# Mutational analysis of a minibinder against a DUF2190 family protein

The target is a DUF2190 family protein from Alphaproteobacteria, possibly a single domain of it: MLGDDGLPQQLQSGDAISVPTNAPSLRPAINGESVAIPFGTPVYASTGTGVKRGQANAKATAKIIGLVYDANVAAGATGSVAQGGILTGTTAQWDTVAGTTGGLAFGTYYFLDAANPGKLTATAPTTAGQVNVCVGSALSSTELEVDIELPILL

The starting binder has 64 residues: SKELIIRLLAVLNRKEKYFRAPKKQAKEIEAFIKRLVKNGSVELFGIYPDGDYVWYELKQKPLN

The site centres on the target's largely hydrophobic C-terminal stretch, Leu150 to Leu154. Around it lie the target's Thr126, Asn132 and Cys134, the acidic Asp147 and Glu149, and the basic Lys59 and Lys63. All structures and binding effects described here are computed, not measured. Each step mutates the current lead, the best design so far, and is judged against it.

## The helices and the third strand

The first step pairs N13I, in the binder's first helix, with R35K, in its second, and the predicted result is a major setback. In the lead, Asn13 hydrogen-bonds to target Asn132 and rests against Cys134, while Arg35 only grazes target Leu154. The variant cannot be placed reliably on the target. Isoleucine's inability to make that hydrogen bond is a plausible cause, although the two mutations are not separated.

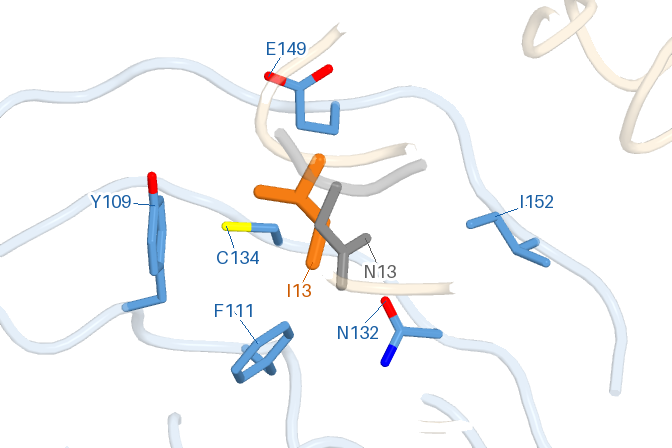
N13I near target Asn132 and Cys134, with the old side chain in gray, the new one in orange and target residues in blue. These views use one predicted model apiece and draw its polar contacts as dashes; the text follows the consensus of the predictions, so the two can differ.

Predicted affinity after L12R, in the first helix, is sharply reduced. Binder Leu12 lies against target Ile152, and with arginine no dependable binding arrangement emerges. A long, charged side chain probably suits this hydrophobic contact poorly.

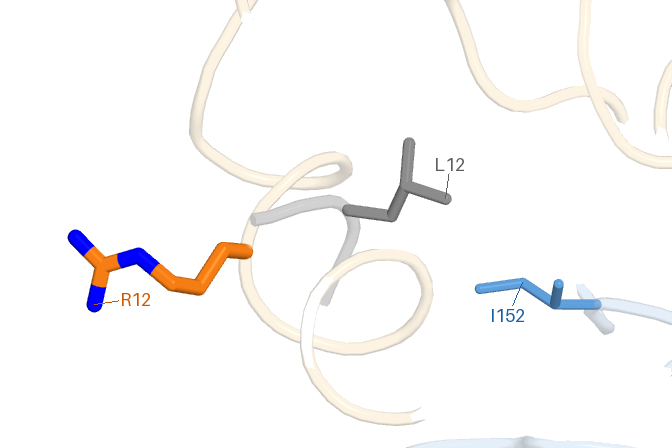
L12R beside target Ile152, with the variant laid onto the earlier design's pose.

For R35I with Q60Y, the computed verdict is much worse. Gln60, on the binder's third strand, contacts target Leu150 and Ile152, whereas binder Arg35 is peripheral. The variant has no well-defined position. A rigid ring may fit badly where the flexible glutamine lay, but a contribution from R35I cannot be excluded.

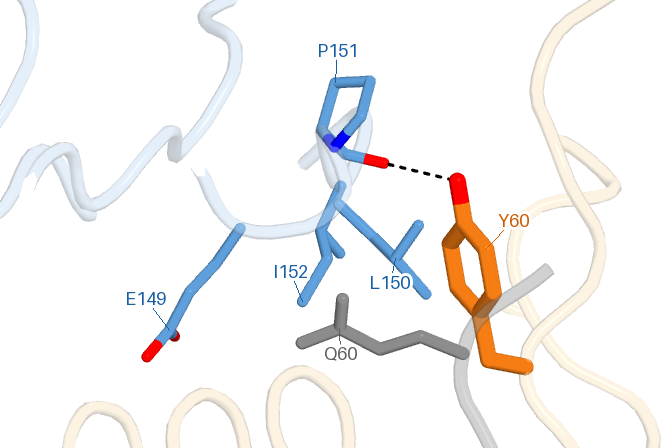
Q60Y alongside target residues Glu149 to Ile152.

Adding I6L to the first helix should leave binding about the same. Binder Ile6 only brushes target Thr126; leucine makes fuller contact, but binder Leu9 loses its own contact with that threonine. One interaction appears to replace another, and the mutation is not kept.

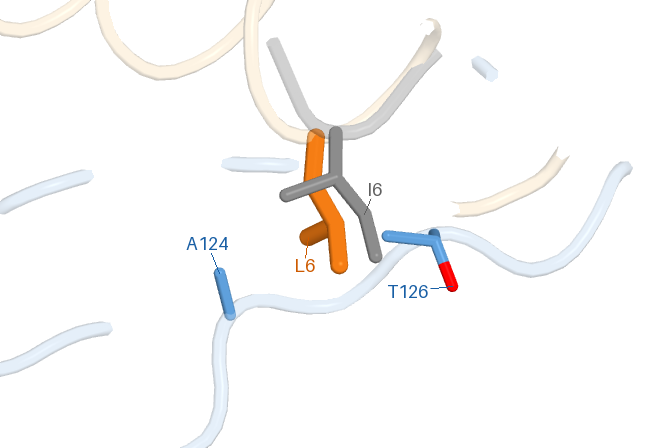
I6L near target Ala124 and Thr126.

## The binder's tail and loops

The L63R variant is predicted to weaken binding greatly relative to the current lead. Leu63, in the binder's C-terminal tail, nestles against target Lys59, Pro151 and Leu153, and the arginine version yields no trustworthy complex. A positive charge is likely unwelcome beside a lysine and two nonpolar residues.

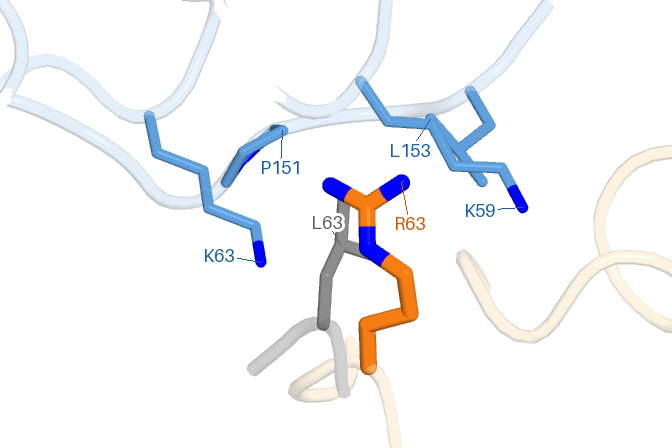
L63R among target Lys59, Lys63, Pro151 and Leu153.

K15F, in the loop after the first helix, amounts to a predicted setback. Binder Lys15 forms a salt bridge with target Asp147 and touches Glu149. The variant's placement is uncertain, but phenylalanine offers no charge to this acidic patch, which may explain the loss.

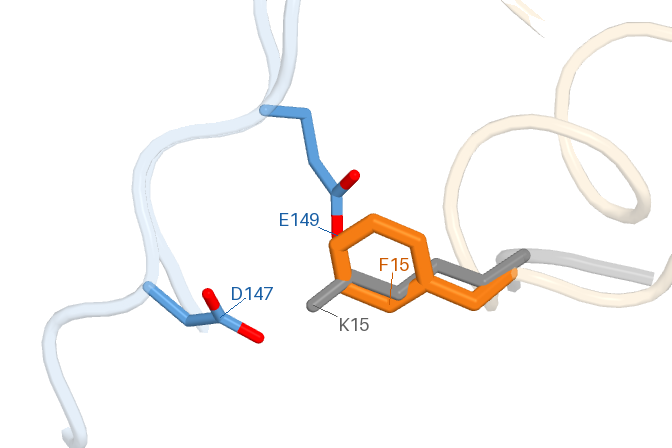
K15F beside target Asp147 and Glu149.

Modelled affinity after K61V, at the start of the tail, is essentially unchanged. Both side chains merely skim target Leu150, suggesting that the position contributes little. Elsewhere, binder Ile5 and Leu36 gain contacts with target Thr126 and Leu154 respectively, while binder Lys15 loses its contact with target Glu149. The starting design remains the lead.

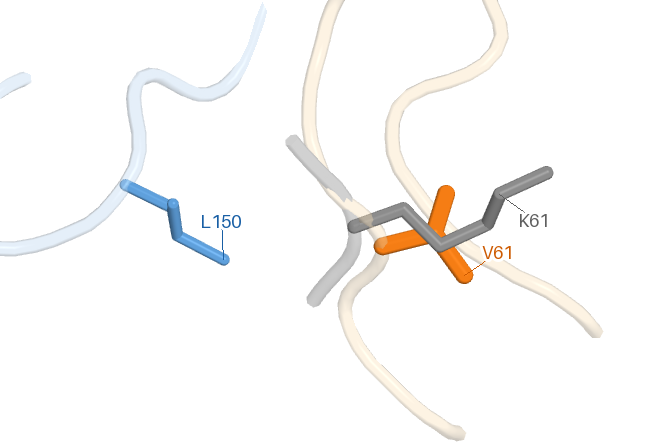
K61V next to target Leu150.

## Around the target's C-terminal strand

Combining L36V, in the second helix, with S41L, in the following loop, is computed to be far worse. Both original residues touch target Ile152, and binder Ser41 also hydrogen-bonds to the backbone of target Leu153. No convincing complex is found. Valine shortens one side chain, while leucine enlarges the other and removes its hydroxyl; either change could be responsible.

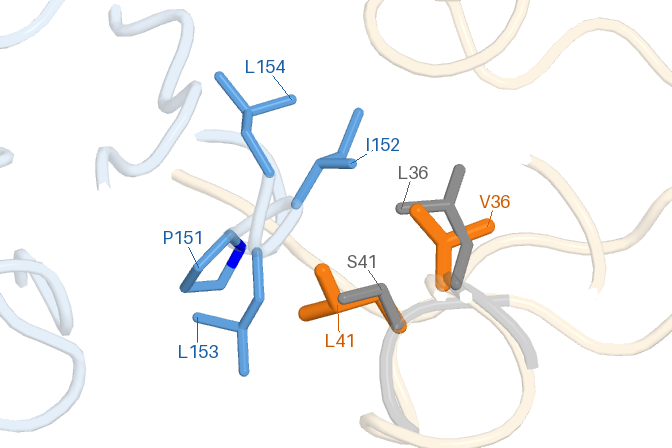
S41L and L36V near target Pro151 to Leu154, with the variant superimposed on the earlier design's pose.

Introducing L9T and S41M together should make binding much weaker. Leu9, in the binder's first helix, meets target Thr126, Ile152 and Leu154, and the variant has no settled placement. Threonine probably covers this surface less well, and methionine may crowd the space that binder Ser41 occupied, but their effects cannot be told apart.

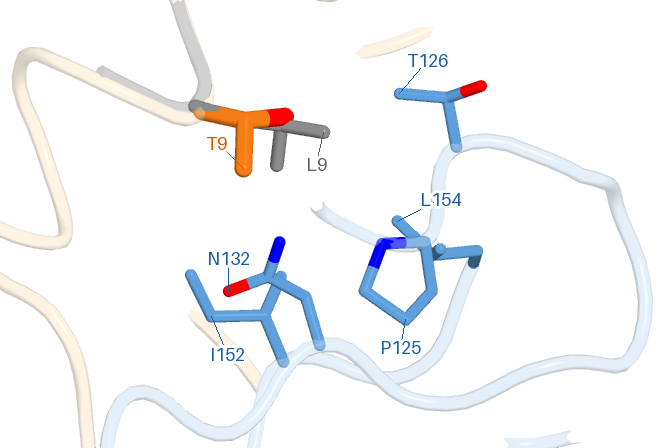
L9T near target Thr126, Ile152 and Leu154, with the variant overlaid on the earlier design's pose.

## From the target's lysines to its acidic patch

Relative to the current lead, L63I is expected to improve binding. Isoleucine preserves the tail's contacts with target Lys59, Pro151 and Leu153 and adds one with target Lys63. Because the two side chains share size and hydrophobic character, the gain probably comes from shape, with branching nearer the backbone fitting this surface better. This variant becomes the lead.

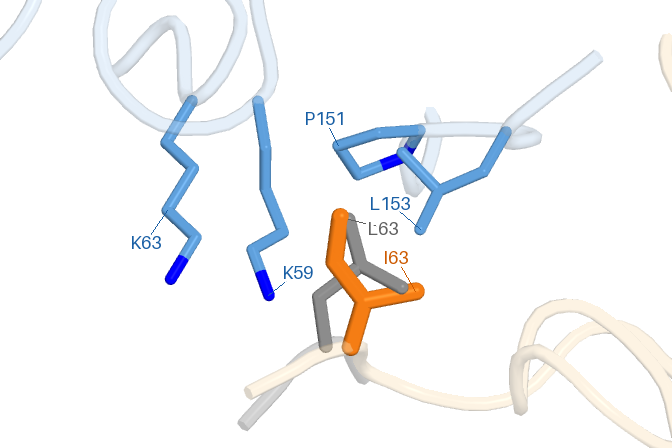
L63I among target Lys59, Lys63, Pro151 and Leu153.

The tail mutations I63Y and N64Y together represent a large predicted setback. Tyr63 gains a hydrogen bond to the backbone of target Lys59 but loses contact with target Leu153. Tyr64 keeps a backbone hydrogen bond to target Lys59 and gives up the one to target Lys63. Farther away, binder Ile5 reaches target Thr126, while binder Lys15 loses both its salt bridge to target Asp147 and its contact with Glu149. The added bulk may shift the binder as a whole, though neither tyrosine can be blamed alone.

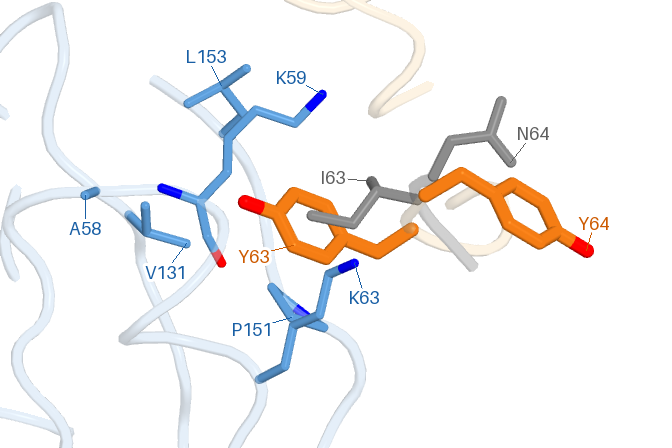
I63Y and N64Y near target Lys59, Lys63, Pro151 and Leu153.

Computed affinity after Q60K, on the third strand, is improved. In the current lead, Gln60 contacts target Leu150 and Ile152 and hydrogen-bonds to the Leu150 backbone. Lysine retains all of this and adds a salt bridge to target Glu149, so its slender chain seems to preserve the fit while supplying a complementary charge. Binder Ile5 and Ile6 also settle against target Thr126, and binder Lys15 loses its contact with target Glu149. Q60K is carried forward with L63I.

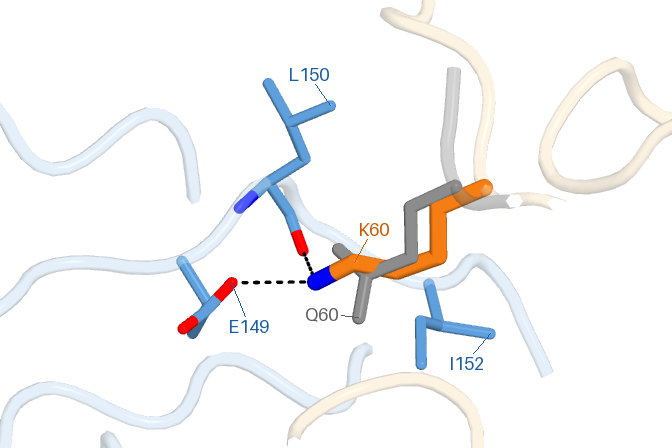
Q60K beside target Glu149, Leu150 and Ile152.

## The surroundings of target Ile152 and the binder's periphery

For the loop mutation S41N, the prediction is worse binding. Asparagine keeps the contact with target Ile152 and the hydrogen bond to the Leu153 backbone, and it adds packing against Leu153. These contacts do not explain the decline, although a larger side chain may be harder to accommodate so near the target's backbone.

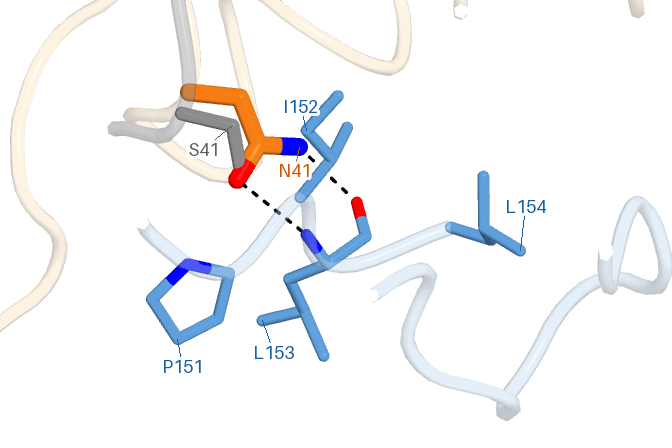
S41N alongside target residues Pro151 to Leu154.

Placing L36H in the second helix should weaken binding severely. Binder Leu36 presses against target Ile152, and the histidine variant cannot be positioned with any certainty. A polar ring is probably a poor substitute for an aliphatic side chain here, echoing the result at binder position 12.

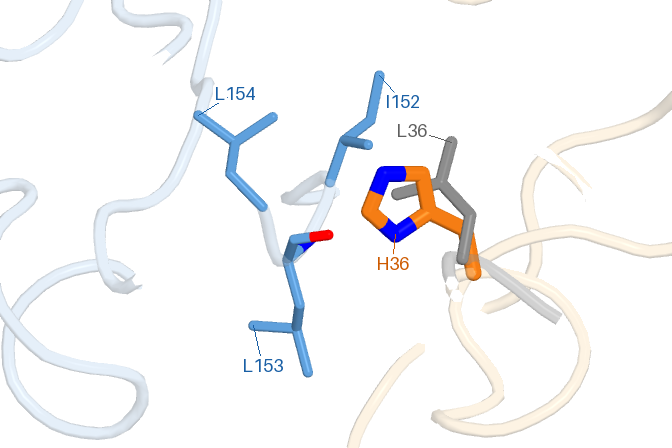
L36H near target Ile152, Leu153 and Leu154.

The variant carrying E16Q and K59R is predicted to improve on the current lead. Binder position 16 lies in a loop and position 59 on the third strand, and neither makes a persistent target contact before or after mutation. The contacts therefore leave the gain unexplained. Removing a negative charge next to binder Lys15 might ease the approach to the acidic patch, but neither mutation is tested alone. Both are kept.

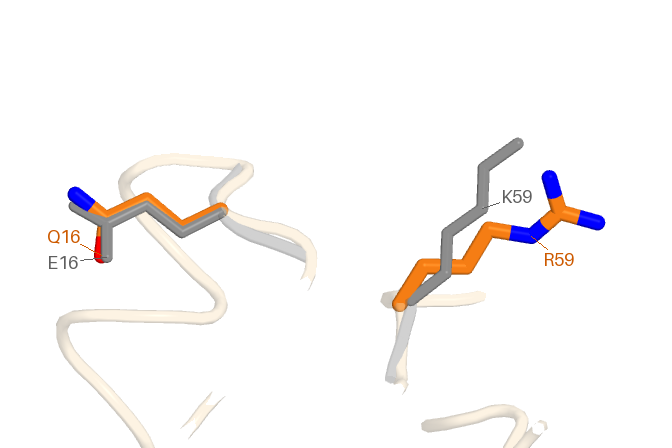
E16Q and K59R on the binder, with no target residue close enough to be drawn.

S41R proves a major setback in the prediction. Where binder Ser41 fits against target Ile152 and the Leu153 backbone, arginine gives no credible bound arrangement. Every replacement tried here is larger than serine, so limited room is a consistent explanation.

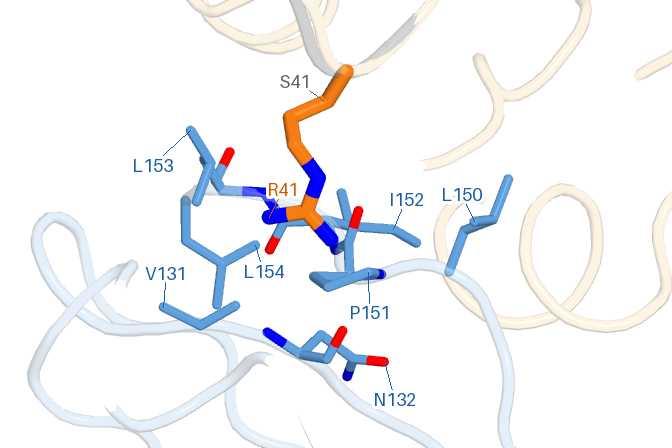
S41R near target Leu150 to Leu154, with the variant laid onto the earlier design's pose.

## The interface as a whole

The best design carries E16Q, K59R, Q60K and L63I. Its interface is modelled with confidence, and it is predicted to bind far better than the starting design.

Its sequence is: SKELIIRLLAVLNRKQKYFRAPKKQAKEIEAFIKRLVKNGSVELFGIYPDGDYVWYELRKKPIN

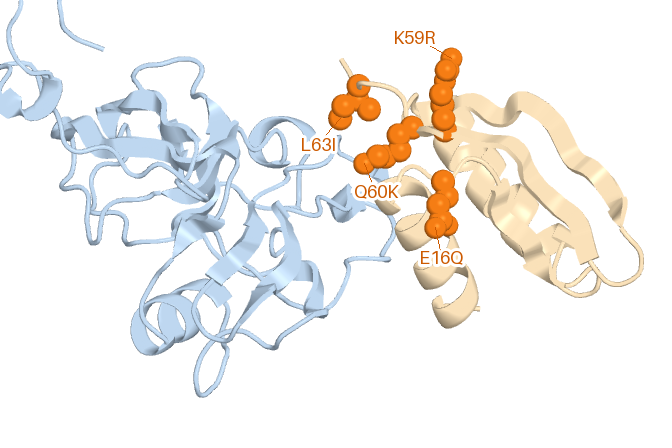
The whole final complex, with the target in pale blue, the binder in pale orange and side chains that differ from the start as orange spheres.

The predictions favor aliphatic side chains around target Ile152, supplied by binder Leu9, Leu12 and Leu36, with the clearest evidence at positions 12 and 36. Binder Asn39 and Ser41 hydrogen-bond to the backbone of target Leu153, and the small serine is preferred over every alternative tried. In the binder's tail, Ile63 is the best residue tested against target Pro151, Leu153 and the neighbouring lysines.

Around this core, the predictions favor polar and positive partners. In the best design, binder Asn13 hydrogen-bonds to target Asn132, and binder Lys15 and Lys60 both form salt bridges with target Glu149. Binder positions 6 and 61 tolerate the changes tried. The predictions argue against charged or polar replacements at 12 and 36, added bulk at 41, arginine at 63 and an aromatic in place of Lys15. On the weaker evidence of paired mutations, they also discourage replacing Leu9 or Asn13 and placing tyrosine at 60, 63 or 64.